# What Does Nuclear Transport Factor 2 Ask of a Nanobody?

Start with Phe18 of the target, a large aromatic side chain on a helix. What should a binder place against it? Around it lie greasy neighbours (Ala14, Leu21, Leu36) and, close by, a ring of lysines: Lys17, Lys29, Lys32. The site is oily in the middle and positively charged at the edge.

The target is nuclear transport factor 2 from Spirurina, which in cells helps carry the small protein Ran into the nucleus. The binder is a nanobody, a single antibody domain that makes contact through three loops, CDR1 to CDR3. Both chains are numbered sequentially from their first residue. All structures and outcomes here are computed, not measured, so an experiment could disagree with them.

Target sequence: MSKLAVEDETACTAAKKFTDLFYDAVDRKRNKMNFLYTDGAMLVWNGNALRGVEIIAKFYDSLPNSTHTLESLDCQYIDSSDQARPLVVLAVGKVVLGQMTHAFTQTLVLTLEDEKYKILSDRFRFVD

Starting binder sequence: QVQLVESGGGLVQPGGSLRLSCAASRSISGLLSMGWYRQAPGKERESVASHDILRDTKYADSVKGRFTISRDNAKNTVYLQMNSLKPEDTAVYYCTTLELKGARESWGQGTQVTVSS

The two are predicted to dock like this:
């Protein structure tokens, strides 16, 4: 059973800022995408699996020009016995990719790496 | 929770300089963003300068070219160098941070900057 729920308004404020920075980078600053992912991150983009931050960065460089519009966001910190709590973000919105508009959903799982939250797992899918 | 303490404000003549400091109670290396806001009497709080995890720095148009934000991760300190100060820069200046870990948004108590002859 999925436990993705927005339980803490304060937590989602920070998650929204991260997500805004993420889409700003995809749309206008693709050379900075590597700052946002862990070294061993996995991206699944419409079913295409990409492993590792360097492969993911090259993938974004190859995408057509994009404009993402975030319409809603849910987040949840996952309880952990360790110092770090993974953060799950579910984003829903629209993207203009090249000349086509798509509704999309994207799930990001962030974890701590060297005191910074970075994306460990990323799943993106058109939903239209 | 991270605590922020500003210092370095004061009274200065037009054209002068001040350097504001913001000491954080813990590491600032993992922040999503950090920055400075100001609030003049009778006005809304406005963003002055910010730095984010993408290494982008943004400044309000009114301070661009005169103010510089910087940080020293070893000292957990954020700075705002303020040059060529004008009377309209008079305000209480607040240090702010945003992080995913612990406290999400933190604000200092503010430090007064007054620019007058």
């Amino acid at each position: 059973m999925s436990k993705l729920a927005v339980e803490d308004e304060t937590a989602c404020t920070a998650a929204k800022k991260f997500t805004d920075l993420f889409y700003d980078a995809v749309d206008r600053k693709r050379n900075k995408m590597n700052f946002l992912y862990t070294d061993g991150a996995m991206l699944v983009w419409n079913g295409n699996a990409l492993r590792g931050v360097e492969i993911i960065a090259k993938f974004y460089d190859s995408l057509p020009n994009s404009t993402h519009t975030l319409e809603s966001l849910d987040c949840q910190y996952i309880d952990s016995s360790d110092q770090a709590r993974p953060l799950v973000v579910l984003a829903v919105g629209k993207v203009v990719l090249g000349q086509m508009t798509h509704a999309f959903t994207q799930t990001l799982v962030l974890t701590l790496e060297d005191e910074k939250y970075k994306i460990l797992s990323d799943r993106f899918r058109f939903v239209d | 929770q991270v605590q922020l303490v500003e210092s370095g404000g004061g009274l200065v003549q037009p054209g002068g300089s001040l350097r504001l400091s913001c000491a954080a109670s813990r590491s600032i290396s993992g922040l999503l963003s950090m920055g400075w806001y100001r609030q003049a009497p009778g006005k809304e709080r406005e963003s002055v300068a910010s730095h984010d995890i993408l290494r982008d720095t943004k400044y309000a148009d009114s301070v661009k070219g005169r103010f510089t934000i910087s940080r020293d991760n070893a000292k957990n300190t954020v700075y705002l160098q303020m040059n060529s100060l004008k009377p309209e820069d008079t305000a209480v200046y607040y240090c702010t941070t945003l992080e995913l870990k612990g406290a999400r948004e933190s604000w200092g108590q503010g430090t007064q900057v007054t620019v007058s002859s």

In the starting model, the binder's Leu32, Ile53, Leu54 and Leu100 cover the greasy centre, Asp56 pairs with the target's Lys29 and Lys32, and Lys101 pairs with the target's Glu115. Each variant below changes the current lead, which is replaced only when a variant is predicted to do better.

## 1. Serine 33 to alanine

Ser33 sits in CDR1 and makes only slight contact with the target's Lys17. Alanine removes its hydroxyl. Tighter or looser binding after this substitution?

Result: Looser, by prediction, and the starting design stays the current lead. The model finds no placement for Ala33 that it trusts. Losing a small polar group beside a lysine may contribute, but so slight a contact explains little.

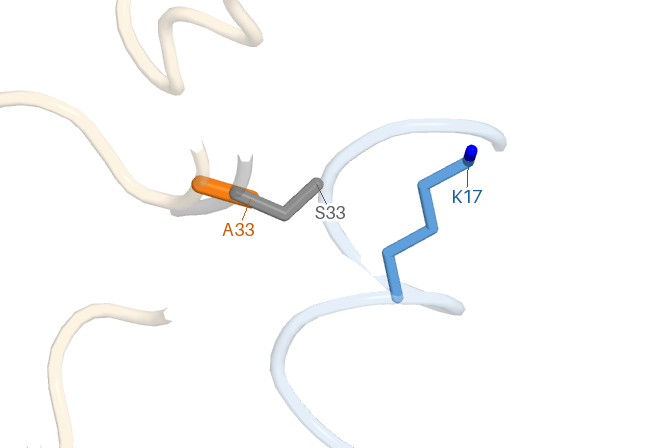
Serine 33 to alanine, with the target's Lys17. Dashes in these pictures mark polar contacts in a single prediction; the discussion ignores those that don't recur across predictions.

## 2. Leucine 100 to valine

Leu100, in CDR3, packs against the target's Ala14, Phe18, Leu87 and Tyr117, and its backbone hydrogen-bonds to Tyr77. Valine is also greasy, but smaller. Does the substitution make this a weaker binder of the target?

Result: Yes, weaker, the model predicts; the lead is unchanged. No reliable pose emerges for Val100. The likely reason is size: a shorter side chain fills less of the greasy pocket.

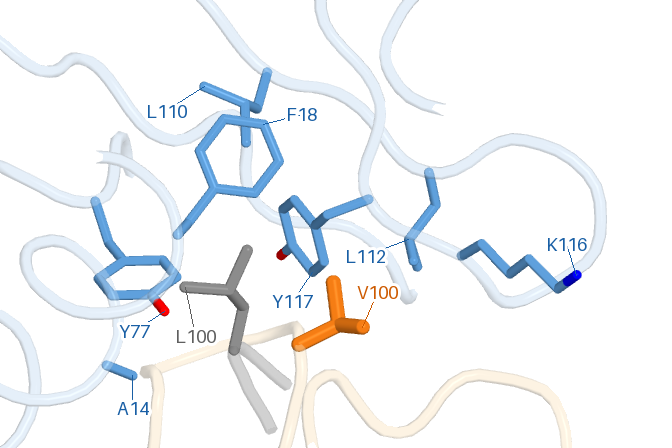
Leucine 100 to valine, laid onto the earlier pose, with the target's Ala14, Phe18, Tyr77, Leu110, Leu112, Lys116 and Tyr117.

## 3. Aspartate 52 to glycine

Asp52, in CDR2, rests against the target's Leu21. Glycine takes away the whole side chain, charge included. Is this variant worth pursuing for binding?

Result: No, it is expected to bind worse, and the lead stands. The interface can't be modelled with confidence. The variant gives up both the contact with Leu21 and a negative charge on a lysine-rich site, and this test can't separate the two.

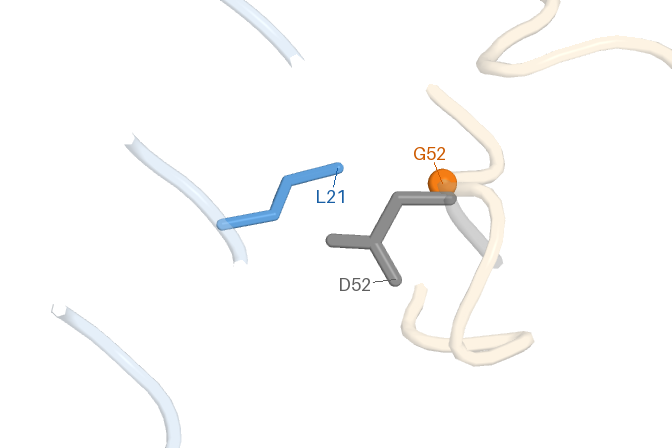
Aspartate 52 to glycine, laid onto the earlier pose, with the target's Leu21.

## 4. Serine 33 to lysine

Back to Ser33 and its light touch on the target's Lys17. This time the replacement is long and positively charged. Is lysine tolerated without loss of affinity?

Result: No, affinity is predicted to fall, and the lead is kept. Lys33 gets no dependable pose. Like charges repel, so a lysine facing Lys17 is a plausible problem.

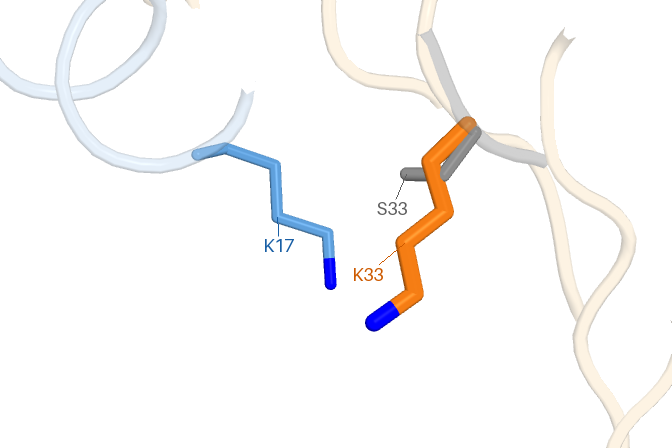
Serine 33 to lysine, laid onto the earlier pose, with the target's Lys17.

## 5. Lysine 101 to arginine

Lys101, in CDR3, forms a salt bridge with the target's Glu115 and packs on Tyr117. Arginine keeps the positive charge on a larger, flatter head. Tighter or looser?

Result: Tighter, by prediction, and this variant becomes the current lead. Yet the modelled Arg101 only grazes the target's Tyr77, Leu112 and Tyr117, and the salt bridge is no longer seen. The contacts don't explain the gain.

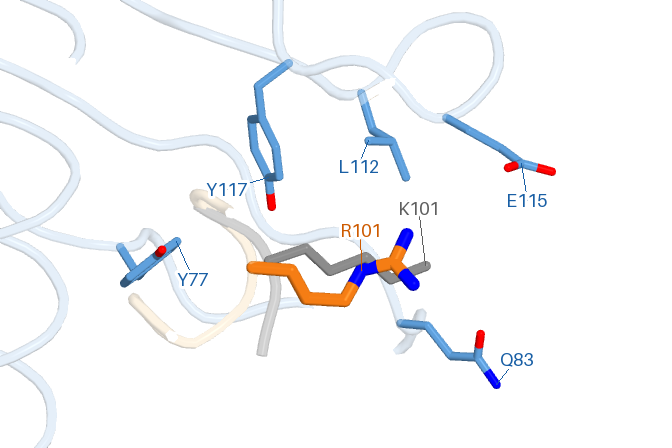
Lysine 101 to arginine, with the target's Tyr77, Gln83, Leu112, Glu115 and Tyr117.

## 6. Aspartate 56 to tyrosine

Asp56, in CDR2, forms salt bridges with the target's Lys29 and Lys32, though the target's Asp24, of like charge, is also near. Tyrosine swaps the charge for an aromatic ring. Does that make a weaker binder?

Result: Yes, much weaker in the prediction, so the lead remains. The model offers no pose it can stand behind. Tyrosine has no negative charge to pair with two lysines, which is probably the heart of it.

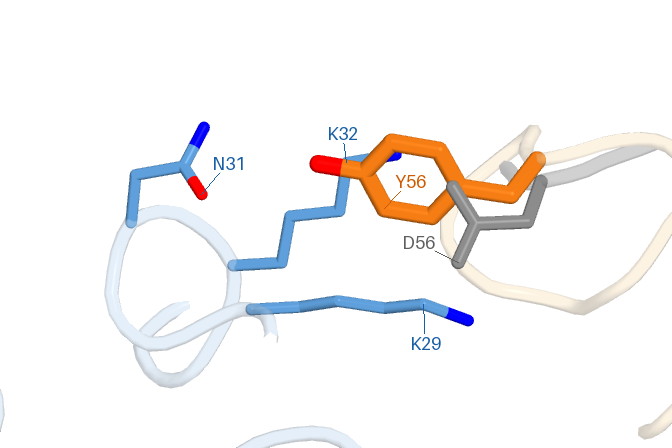
Aspartate 56 to tyrosine, laid onto the earlier pose, with the target's Lys29, Asn31 and Lys32.

## 7. Serine 27 to histidine

Ser27 lies early in CDR1 and has no steady contact with the target. Histidine is bulkier and aromatic. Is the variant worth pursuing for binding?

Result: No, the computed binding is worse, and the lead holds. The new residue has no well-defined pose either. With no contact before and no trusted one after, the cause stays open.

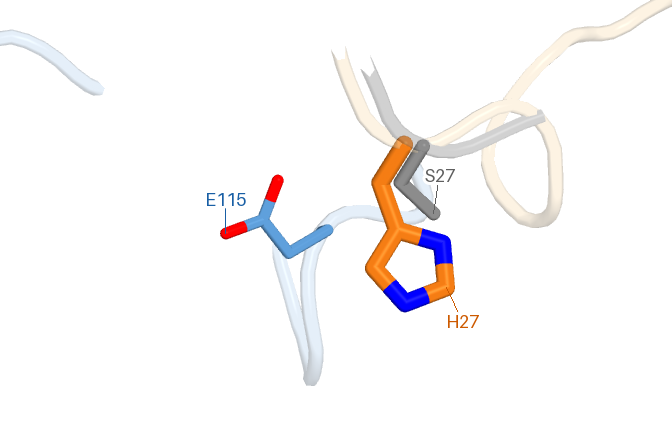
Serine 27 to histidine, with the target's Glu115.

## 8. Arginine 101 to phenylalanine

In the current lead, Arg101 lightly touches the target's Tyr77, Leu112 and Tyr117. Phenylalanine might seem at home among such neighbours. Is it tolerated without loss of affinity?

Result: No, a large loss is predicted, and arginine stays in the lead. Phe101 can't be placed with confidence. Lysine and arginine, the better residues here, are both positively charged, so the missing charge is a reasonable suspect.

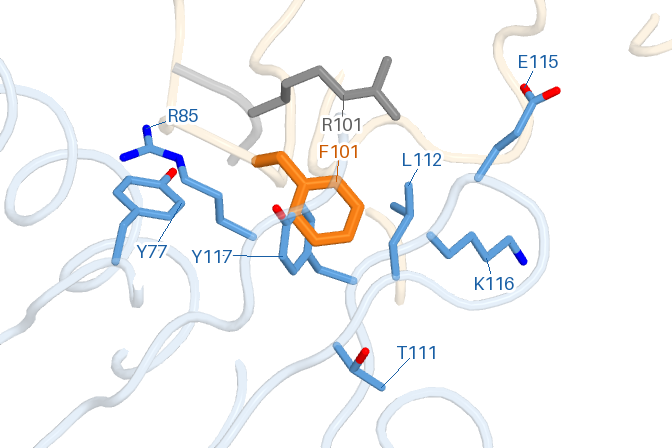
Arginine 101 to phenylalanine, laid onto the earlier pose, with the target's Tyr77, Arg85, Thr111, Leu112, Glu115, Lys116 and Tyr117.

## 9. Aspartate 52 to asparagine

Asp52 still packs on the target's Leu21. Asparagine has nearly the same size and shape but no charge. Tighter or looser?

Result: Looser, and by a wide margin in the prediction; the lead doesn't change. No trustworthy pose appears. Since size barely changes, the lost negative charge is the likelier cause, and glycine lacked it too.

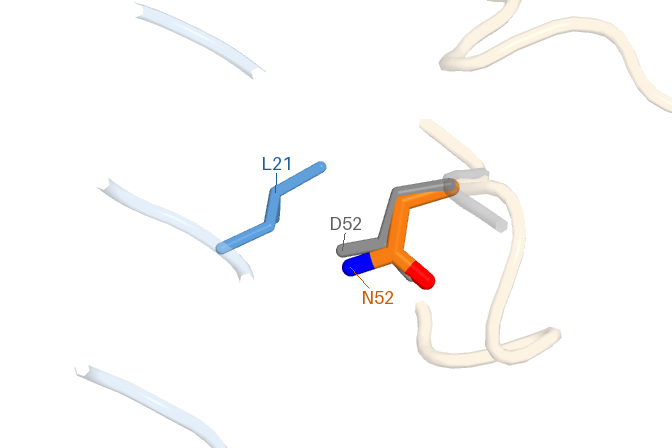
Aspartate 52 to asparagine, laid onto the earlier pose, with the target's Leu21.

## 10. Isoleucine 53 to tryptophan

Ile53, in CDR2, makes light contact with the target's Leu21, Phe35 and Leu36 in the current lead. Tryptophan is greasy too, but far larger. Does it make a weaker binder?

Result: Yes, far weaker as modelled, and Ile53 is retained. The model can't settle on an interface. The extra bulk may simply not fit.

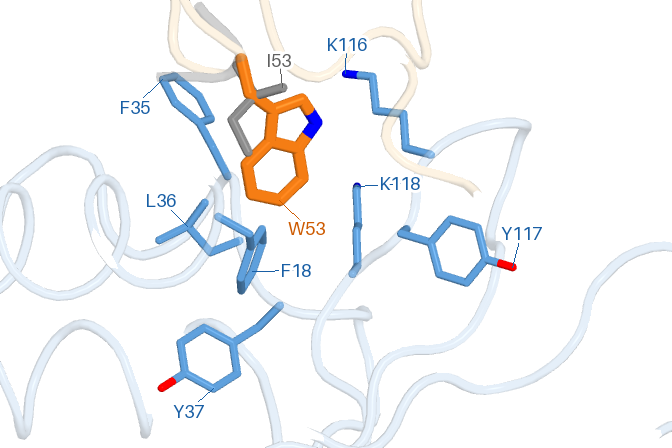
Isoleucine 53 to tryptophan, laid onto the earlier pose, with the target's Phe18, Phe35, Leu36, Tyr37, Lys116, Tyr117 and Lys118.

## 11. Alanine 103 to asparagine

Ala103, in CDR3, packs on the target's Thr10 and Ala11. Asparagine adds a polar group that can hydrogen-bond. Is the variant worth pursuing?

Result: Yes, it is predicted to bind far better and becomes the current lead. The side chain of Asn103 hydrogen-bonds to the target's backbone around Asp8, Ala11, Thr13 and Ala14, while its own backbone bonds to Tyr77. The pose also shifts, and the binder's Arg104 now forms a salt bridge with the target's Glu7. The new hydrogen bonds probably help, but the shift may share the credit.

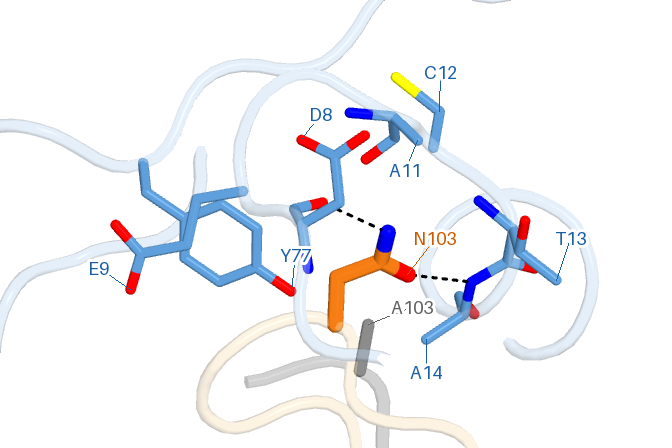
Alanine 103 to asparagine, with the target's Asp8, Glu9, Ala11, Cys12, Thr13, Ala14 and Tyr77.

## 12. Arginine 104 to asparagine

Arg104, in CDR3, now packs on the target's Glu7 and pairs with its charge. Asparagine is shorter and neutral. Is it tolerated without loss of affinity?

Result: No, the predicted loss is large, and the lead keeps Arg104. Asn104 has no steady contact, and neighbouring Asn103 loses its hold on Asp8. An uncharged side chain can't replace the salt bridge with Glu7, a likely part of the cost.

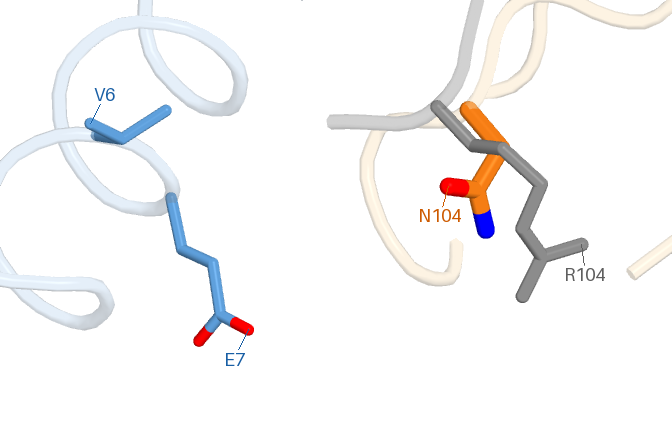
Arginine 104 to asparagine, with the target's Val6 and Glu7.

## 13. Glutamate 99 to aspartate

Glu99, in CDR3, just brushes the target's Ala14. Aspartate keeps the charge on a slightly shorter side chain. Tighter or looser?

Result: Looser, with a large predicted drop, and the lead is unchanged. The model has no firm pose for Asp99. Charge is preserved, so length is the obvious difference, but the faint contact with Ala14 doesn't explain so big an effect.

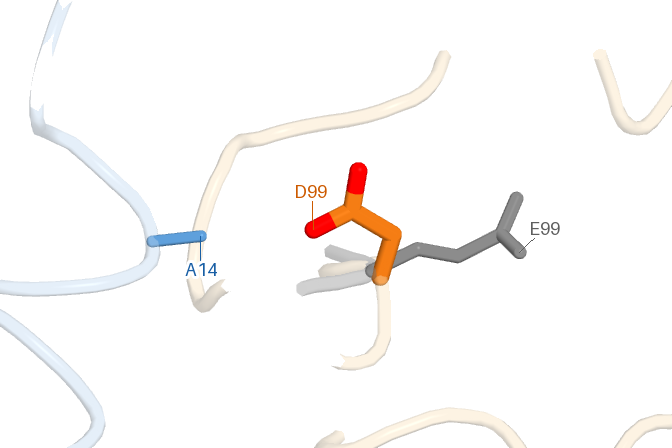
Glutamate 99 to aspartate, laid onto the earlier pose, with the target's Ala14.

## 14. Glycine 102 to tyrosine

Gly102, in CDR3, lies close to the target's Glu7, Asp8, Glu9 and Tyr77 without gripping any of them. Tyrosine gives it a large aromatic side chain. Does this make a weaker binder?

Result: No, a stronger one, by prediction, and it becomes the current lead. Tyr102 packs on the target's Arg85, where an aromatic ring can sit favourably against a positive charge. The pose shifts again: Arg101 now also engages Arg85, while Leu32 and Ile53 give up contacts with Phe18. The gain may therefore not belong to the new ring alone.

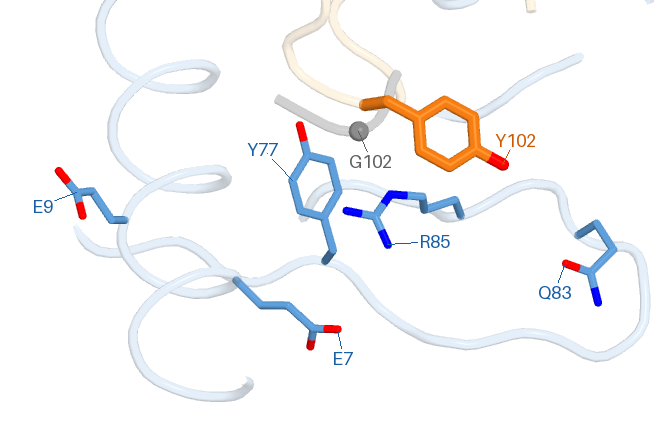
Glycine 102 to tyrosine, with the target's Glu7, Glu9, Tyr77, Gln83 and Arg85.

## 15. Arginine 101 to leucine

Arg101 is busier in this lead. Its side chain hydrogen-bonds to the backbone of the target's Gln83, its own backbone bonds to Arg85, and it packs on Arg85, Leu112 and Tyr117. Leucine is greasy and uncharged. Is this variant worth pursuing?

Result: No, it is predicted to bind far worse, and the lead stays. No convincing pose is found. Leucine can't make the side-chain hydrogen bond to Gln83 and, like phenylalanine before it, has no positive charge.

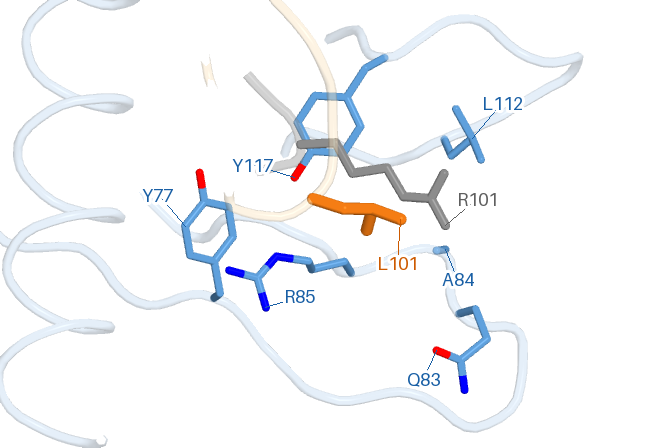
Arginine 101 to leucine, laid onto the earlier pose, with the target's Tyr77, Gln83, Ala84, Arg85, Leu112 and Tyr117.

## Where does the design end up?

The overall best is the variant from trial 14. It carries arginine 101, asparagine 103 and tyrosine 102, and is predicted to bind far better than the starting design.

Final binder sequence: QVQLVESGGGLVQPGGSLRLSCAASRSISGLLSMGWYRQAPGKERESVASHDILRDTKYADSVKGRFTISRDNAKNTVYLQMNSLKPEDTAVYYCTTLELRYNRESWGQGTQVTVSS

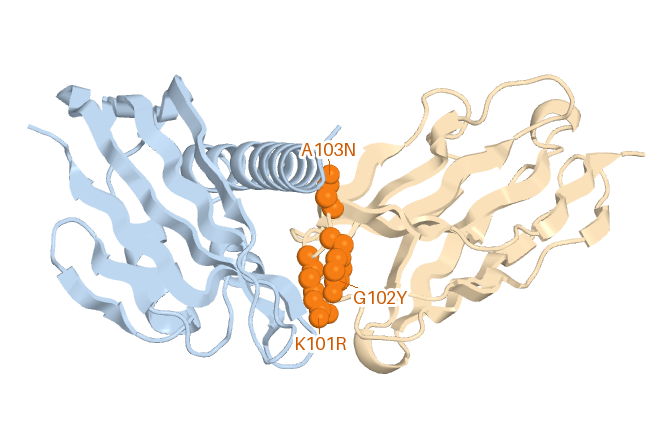
The whole final complex, target pale blue and binder pale orange, with the side chains that differ from the start as orange spheres.

## What does this target want from a binder?

The predictions favor a greasy core. Leu100 packs on the target's Ala14, Phe18 and Tyr117, and trimming it to valine costs binding. Leu54 and Ile53 cover Leu21 and Leu36; at 53, medium size is favored over tryptophan's bulk.

Around that core, they favor negative charge facing the lysines. Asp56 pairs with Lys29 and Lys32, and tyrosine is a poor substitute. Asp52 does better than glycine or asparagine, which suggests its charge matters, although its only listed contact is with Leu21.

In CDR3, position 101 favors a positive side chain: arginine over lysine, and both over the greasy replacements. Position 103 favors asparagine, which in the final model packs on Thr10, Thr13 and Ala14 and hydrogen-bonds to Lys17. Position 102 favors tyrosine against Arg85. The pose moved with both of these last two changes, so their separate contributions are uncertain. Arg104 mattered when tested, but its salt bridge with Glu7 is not among the final model's main contacts.

What is best avoided? Placing a positive charge at position 33, near Lys17, and altering Ser27, Ser33 or Glu99 merely because they seem idle. Each change tried there is predicted to hurt, for reasons the contacts leave largely unexplained.